Researcher: The target is a conserved domain protein from the Bacillus cereus group.

Target sequence: MKEVTIREFIKGVNDKKNLRVILENDFLSMQSNKVLNLECRIGKIVINDWEVNIKNCKILTVEKEYIITDDYSNTKLIVYPSV

Starting minibinder: SEEAIAELRNKRIIASLKRQDITFGPIIEEIILKVEGKSKEEIISEVKEIAKENGLDVKVRIPEITEEEVLNQ

Co-folded model of the target and the binder:
């Protein structure tokens, strides 16, 4: 695994189409059926009409995936291509 | 008791959802409102319905609460 900056993450996802997203925590695992639009703003990821706060998160990359983690809340956001 | 276990379970679900820095904003707030006073099966059904309305497929892991955990409340 390699840590990346938010800027590197934004660059990596802006070139991709049809990204899938999984949000995991202790209670639930939510997976997008299809991601029509994934946008990155300062400290946030927007999935369709939803905002996900990533200000305090570490962003890791492995193979073709990005893993956004929050050590405080035991939460992961996994972003990967579906092609 | 079953009621005490269910109450602690629901409190932990709500706390988990509120504590996240990674959130789905309005959907998380809606899920929190649907958890209170509900059975395990009702929570799963409501969360899946909310997720479906928002283009998400969800698996729900209901916390298992032990009698020891209730006593330590």
């Amino acid at each position: 695994m390699k840590e990346v900056t938010i800027r590197e993450f934004i660059k990596g996802v802006n070139d991709k189409k049809n990204l899938r997203v999984i949000l995991e925590n202790d209670f639930l695992s939510m997976q997008s059926n299809k991601v029509l639009n994934l946008e990155c703003r300062i400290g946030k990821i927007v999935i369709n009409d939803w905002e996900v706060n990533i200000k305090n998160c570490k962003i890791l990359t492995v193979e073709k995936e990005y893993i956004i983690t929050d050590d405080y809340s035991n939460t992961k956001l996994i972003v990967y291509p579906s092609v | 008791s079953e009621e005490a276990i269910a109450e602690l379970r629901n409190k932990r679900i709500i706390a988990s959802l509120k504590r996240q820095d990674i959130t789905f904003g309005p959907i998380i707030e809606e899920i929190i409102l649907k958890v209170e006073g509900k059975s395990k099966e009702e929570i799963i059904s409501e969360v899946k319905e909310i997720a479906k309305e928002n283009g998400l497929d969800v698996k729900v892991r209901i916390p298992e609460i032990t009698e020891e955990e209730v006593l330590n409340q």

All structures and outcomes here come from computed predictions, not measurements.

How does the binder mutant Ile27→Glu/Leu56→Lys fare?

Modeller: It ranks far below the starting design, which remains the current lead. Binder Ile27 and Leu56 both rest against target Trp50, and Leu56 also meets target Ser32. Putting charges around that aromatic ring may spoil a hydrophobic patch, but the mutant has no reliable docked structure to show it.

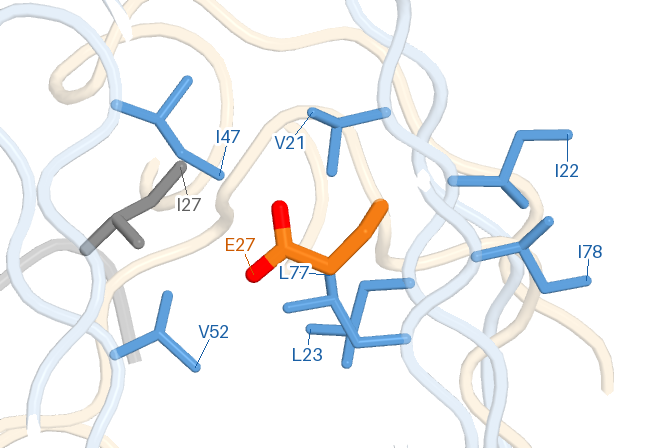
Ile27→Glu overlaid on the earlier pose, with target Leu23, Val52 and Leu77; old side chains are gray, new ones orange and target residues blue. Throughout, dashed lines are the polar contacts of just the one model drawn; the discussion ignores those that don't recur across predictions.

Researcher: What about Ser16→Ile/Leu56→Lys/Arg61→Phe?

Modeller: This is predicted to strengthen binding and becomes the current lead. In the binder's first helix, Ile16 packs against target Asn25, Asp26 and Phe27, which serine only grazed. Binder Lys56 keeps the leucine's partners, adds target Met30 and forms a salt bridge with target Asp49. Binder Phe61 gives up arginine's hydrogen bonds to the backbone of target Asn25 and Leu28, but lies across Phe27, Leu28 and Ser29. Broader packing may explain the gain, though no mutation is isolated.

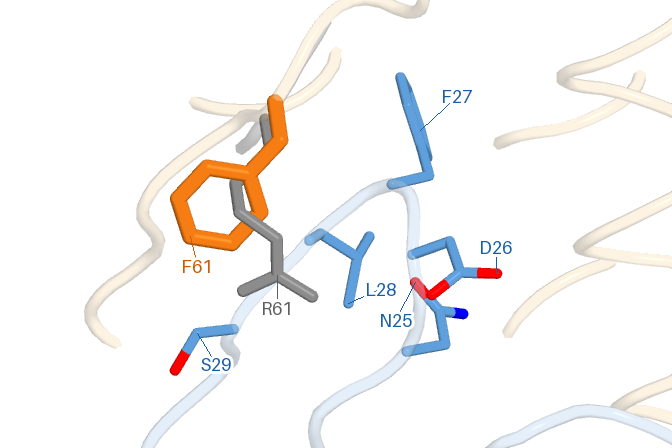
Arg61→Phe beside target residues Asn25 through Ser29.

Researcher: And Ile27→Glu/Ser39→Thr on that background?

Modeller: It scores far below the current lead, with no dependable pose. Binder Ile27 only brushes target Trp50 here, and the binder's loop residue Ser39 has no lasting partner, so the old contacts do not explain such a drop.

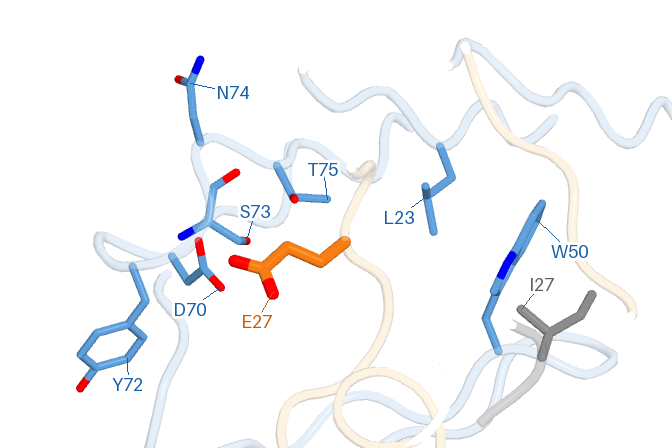
Ile27→Glu superimposed on the earlier pose, with target Leu23, Trp50 and Tyr72.

Researcher: What does Arg19→Ala/Gln20→Arg/Lys56→Gln do?

Modeller: Predicted binding is about unchanged, so the current lead stays. Binder Ala19 largely lets go of target Ser73, while Arg20 trades a hydrogen bond with target Asn25 for contact with Tyr72. Binder Gln56 loses target Trp50 and the Asp49 salt bridge. Meanwhile, binder Asp21 gains a hydrogen bond to target Asn56, and binder Phe24 settles against target Leu23. The gains and losses may cancel.

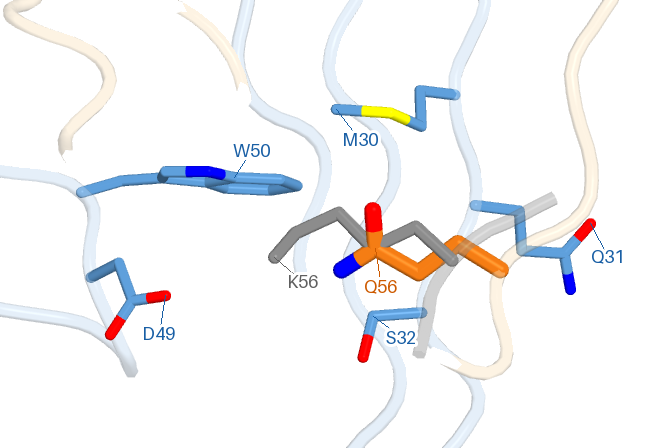
Lys56→Gln with target Met30, Ser32, Asp49 and Trp50.

Researcher: How about Ile16→Thr/Phe61→Tyr/Ile62→Lys?

Modeller: That is expected to reduce affinity sharply. In the current lead, binder Ile16 and Phe61 press against target Phe27, and binder Ile62 touches it lightly. Each replacement is more polar, which plausibly suits that ring less well, although the mutant cannot be placed with confidence.

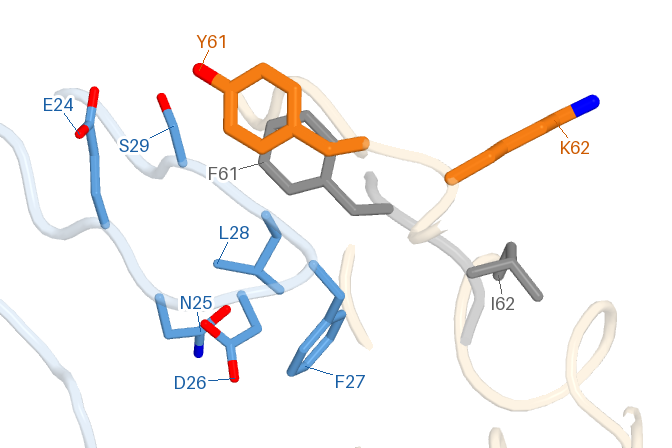
Phe61→Tyr/Ile62→Lys with target residues Glu24 through Ser29.

Researcher: Where does Lys56→Arg/Phe61→Trp rank?

Modeller: Far lower, and its docking is uncertain. Arginine preserves the charge that pairs with target Asp49, and tryptophan preserves an aromatic face for target Phe27, Leu28 and Ser29. Both are bulkier than the residues they replace, so fit may be the problem at either site.

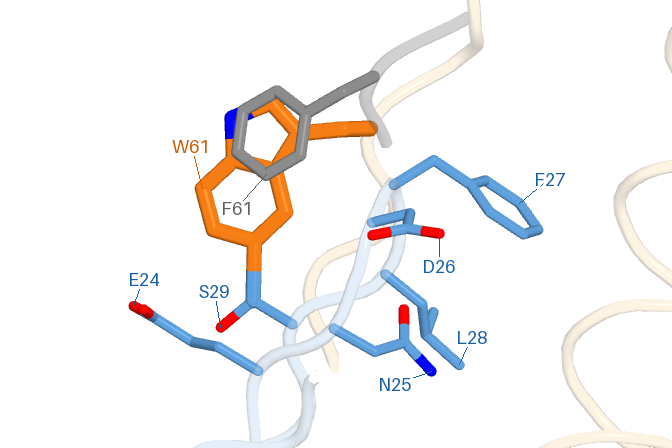
Phe61→Trp with target Asp26, Phe27, Leu28 and Ser29.

Researcher: What happens with Ile27→Pro/Val58→Leu?

Modeller: It is predicted to weaken binding greatly, and no trustworthy complex emerges. Proline lacks a backbone amide hydrogen and could disturb the binder's second helix near target Trp50. Binder Val58 sits against target Met30 from a strand, where valine is generally favored over leucine. Either change could be responsible.

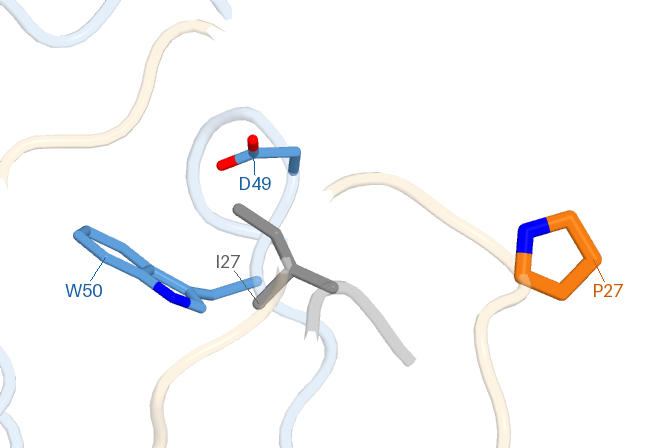
Ile27→Pro laid onto the earlier pose, with target Asp49 and Trp50.

Researcher: And Ile16→Phe/Phe24→Leu?

Modeller: This mutant scores far below the current lead. A ring at binder position 16 might crowd target Asn25 through Phe27, where isoleucine fits. Binder Phe24 only skims target Leu23, Trp50, Glu51 and Val52, but may support its own loop. Without a reliable pose, both ideas are tentative.

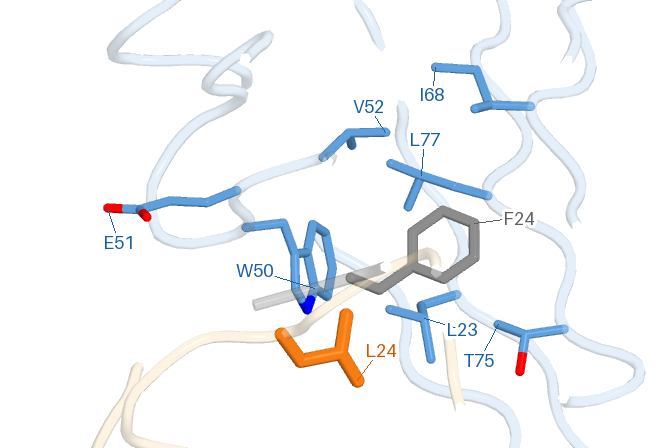
Phe24→Leu overlaid on the earlier pose, with target Leu23, Trp50 and Val52.

Researcher: What comes of Asp57→Ser/Leu71→Lys?

Modeller: It is expected to enhance affinity, and both mutations carry forward. Binder Ser57 keeps the same backbone hydrogen bond to target Gln31, and binder position 71 has no stable target contact before or after. The gains appear elsewhere: binder Asp21 hydrogen-bonds to target Asn56, and binder Ile22 reaches target Thr69. The effect therefore seems indirect.

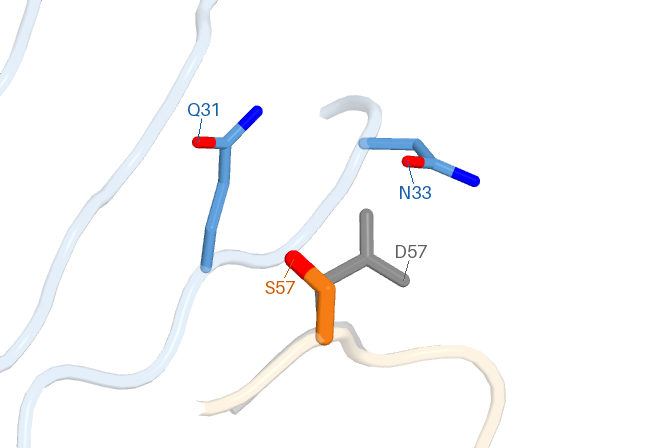
Asp57→Ser beside target Gln31 and Asn33.

Researcher: How does Asp21→Val/Thr23→Ile compare?

Modeller: It ranks much lower, with no credible placement. In the current lead, binder Asp21 makes backbone hydrogen bonds with target Asn53 and Asp70 besides its bond to Asn56, and binder Thr23 pairs with the backbone of target Glu51. Nonpolar replacements remove side-chain hydrogen bonding and may reshape this loop, outweighing any relief of repulsion from target Asp70.

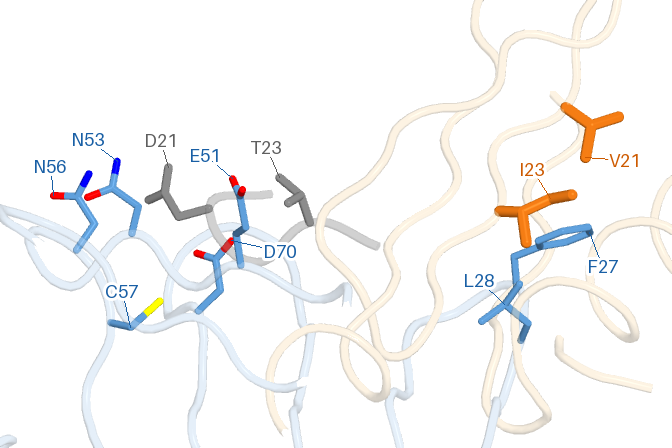
Asp21→Val/Thr23→Ile superimposed on the earlier pose, with target Glu51, Asn53, Asn56 and Asp70.

Researcher: What about Gly25→Pro/Ile27→Glu/Ile28→Tyr?

Modeller: It scores above the current lead and replaces it. Binder Pro25 nestles against target Leu23 and Trp50, whereas glycine only grazed Asp49. Binder Tyr28 meets target Leu23 and Leu28 and hydrogen-bonds to Asn25, where isoleucine had no steady partner. Binder Glu27 retains contact with target Met30 and hydrogen-bonds to Trp50, despite the nearby negative Asp49. The loop also adjusts: binder Asp21 swaps its bonds to target Asn56 and Asp70 for Ser73 and Thr75, and binder Ile22 pairs with the backbone of target Asn53.

Ile27→Glu appeared in two much lower-ranked mutants, so its effect may depend on its neighbors, perhaps because proline and tyrosine now supply the packing.

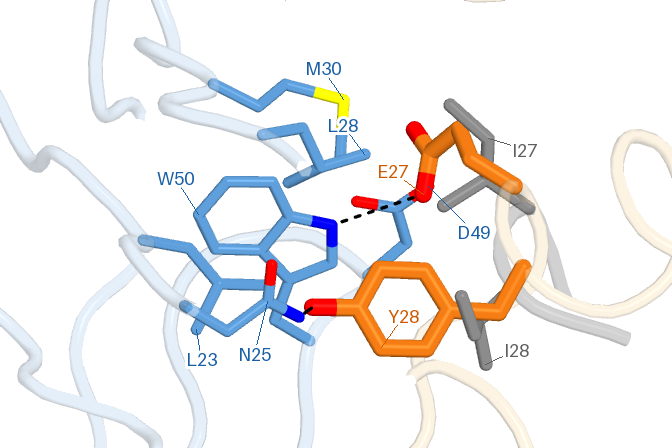
Ile27→Glu/Ile28→Tyr with target Leu23, Asn25, Leu28, Met30, Asp49 and Trp50.

Researcher: What does Thr23→Phe/Phe61→Gly do?

Modeller: A large loss of affinity is predicted, and the pose is unresolved. Binder Thr23 now hydrogen-bonds to the backbone of target Glu51 through its hydroxyl, which phenylalanine lacks. Glycine at binder position 61 removes the ring covering target Asp26 through Ser29. Either loss could matter.

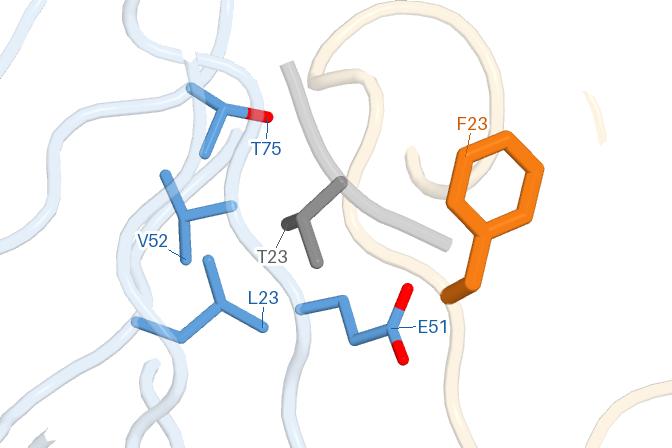
Thr23→Phe laid onto the earlier pose, with target Leu23, Glu51, Val52 and Thr75.

Researcher: And Pro25→Gly/Tyr28→Ile/Phe61→Glu?

Modeller: It ranks far lower and cannot be docked convincingly. The reversions remove the proline and tyrosine that meet target Leu23, while leaving binder Glu27 in place. Binder Glu61 would also bring a negative charge toward target Asp26 in place of aromatic packing. These possible costs cannot be separated.

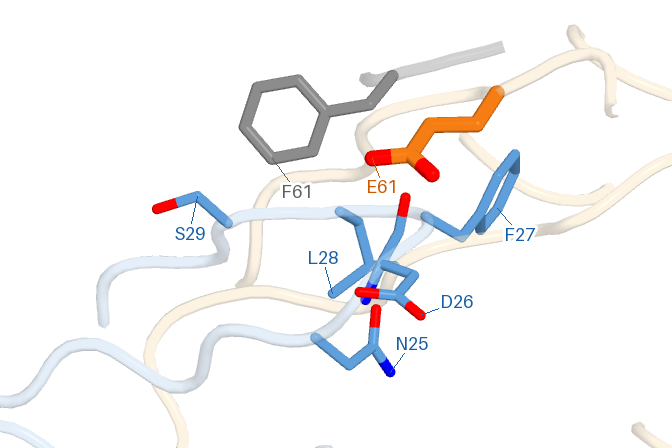
Phe61→Glu overlaid on the earlier pose, with target residues Asn25 through Ser29.

Researcher: How does Glu46→Asp/Glu69→Asp fare?

Modeller: It is predicted to strengthen binding and becomes the current lead. The mutations shorten acidic side chains in the binder's third and fourth helices, neither in steady contact with the target before or after. Binder Ile22 gains target Asn56 and Ile68 while leaving Thr75, binder Thr23 leaves target Leu23, and binder Asp21 sits close to the like charge of target Asp70. These mixed shifts do not clearly explain the improvement.

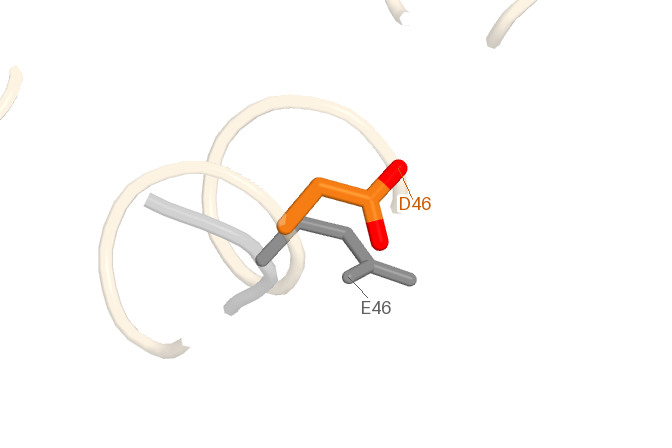
Glu46→Asp, with no target residue near enough to draw.

Researcher: What happens with Leu17→Lys/Thr23→Lys/Lys59→Tyr?

Modeller: Affinity is expected to fall steeply, and no reliable arrangement is found. Binder Lys17 would put a charge where leucine rests on target Phe27, and binder Lys23 lacks the hydroxyl that bonds to target Glu51. Binder Lys59 pairs with target Ser29 through its backbone, which tyrosine could in principle preserve, but no mutation can be cleared or blamed individually.

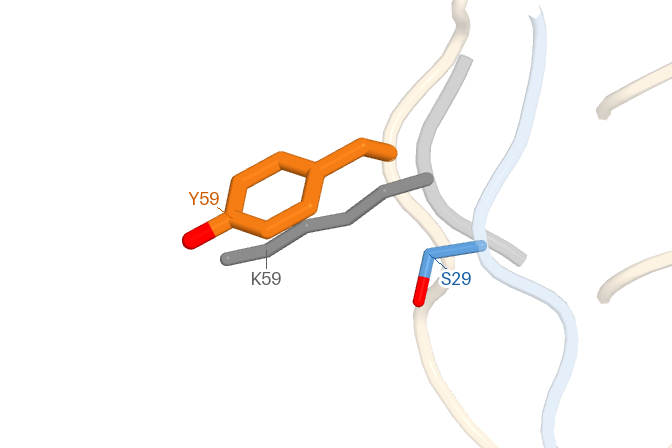
Lys59→Tyr superimposed on the earlier pose, with target Ser29.

Researcher: What about Pro25→Met/Glu27→Met/Lys56→Tyr?

Modeller: It scores far below the current lead. Binder Met25 loses proline's hold on target Leu23 and Trp50. Binder Met27 still touches target Met30 but lacks the hydrogen bond to Trp50. Binder Tyr56 keeps target Ser32 and Trp50 while losing Met30, Gln31 and the Asp49 salt bridge. Binder Asp21 also releases target Thr75. Together, these losses suggest that hydrophobic bulk around target Trp50 cannot replace matched shape and polar pairing.

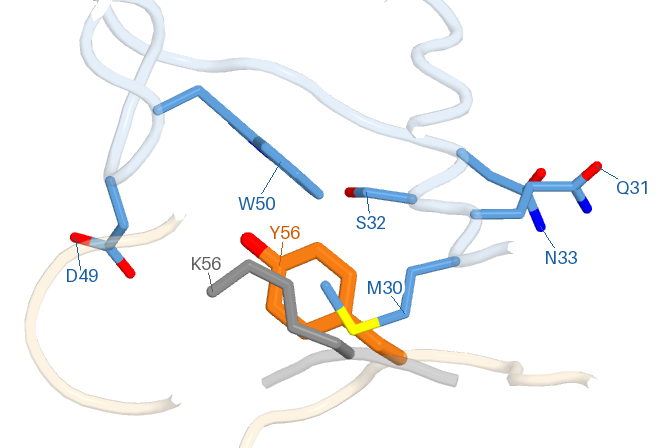
Lys56→Tyr with target Met30, Gln31, Ser32, Asp49 and Trp50.

Researcher: Which design is best overall?

Modeller: The one carrying Ser16→Ile/Gly25→Pro/Ile27→Glu/Ile28→Tyr/Glu46→Asp/Leu56→Lys/Asp57→Ser/Arg61→Phe/Glu69→Asp/Leu71→Lys. It ranks far above the start, with a confidently predicted interface.

Final sequence: SEEAIAELRNKRIIAILKRQDITFPPEYEEIILKVEGKSKEEIISDVKEIAKENGKSVKVFIPEITEEDVKNQ

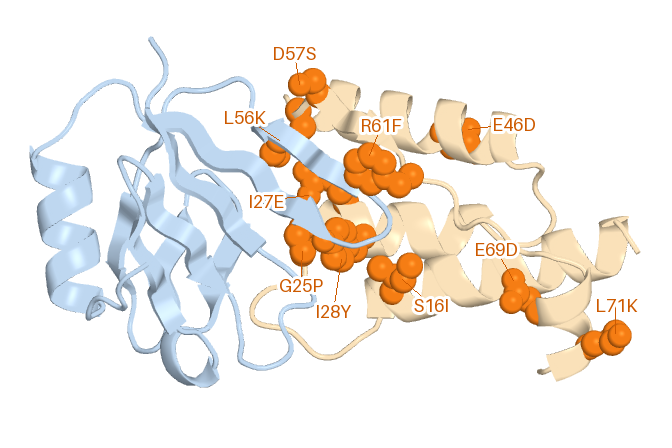
The final complex, with the target pale blue, the binder pale orange and side chains that differ from the start as orange spheres.

Researcher: What does this target want from a binder?

Modeller: The predictions favor a hydrophobic cradle for target Phe27, formed by binder Ile13, Ile16, Leu17, Ile43, Val47, Val60 and Phe61. Alongside it, binder Gly55, Ser57 and Lys59 pair backbone to backbone with target Asn33, Gln31 and Ser29, while binder Val58 covers target Leu28 and Met30.

Around target Trp50 and Leu23, they favor packing combined with polar bonds: a compact proline at binder position 25, hydrogen-bonding Glu27 and Tyr28, and a long, positive Lys56 reaching target Asp49, although one mutant loses that salt bridge without a net cost. In the binder's loop, they favor hydrophobic Ile22 between polar Asp21 and Thr23.

They disfavor combinations that put polar groups around target Phe27, enlarge or remove the binder's Phe61 ring, strip hydrogen-bonding side chains from binder positions 21 and 23, or introduce Glu27 without Pro25 and Tyr28. Every mutant changes several residues, so each single-position preference remains an inference.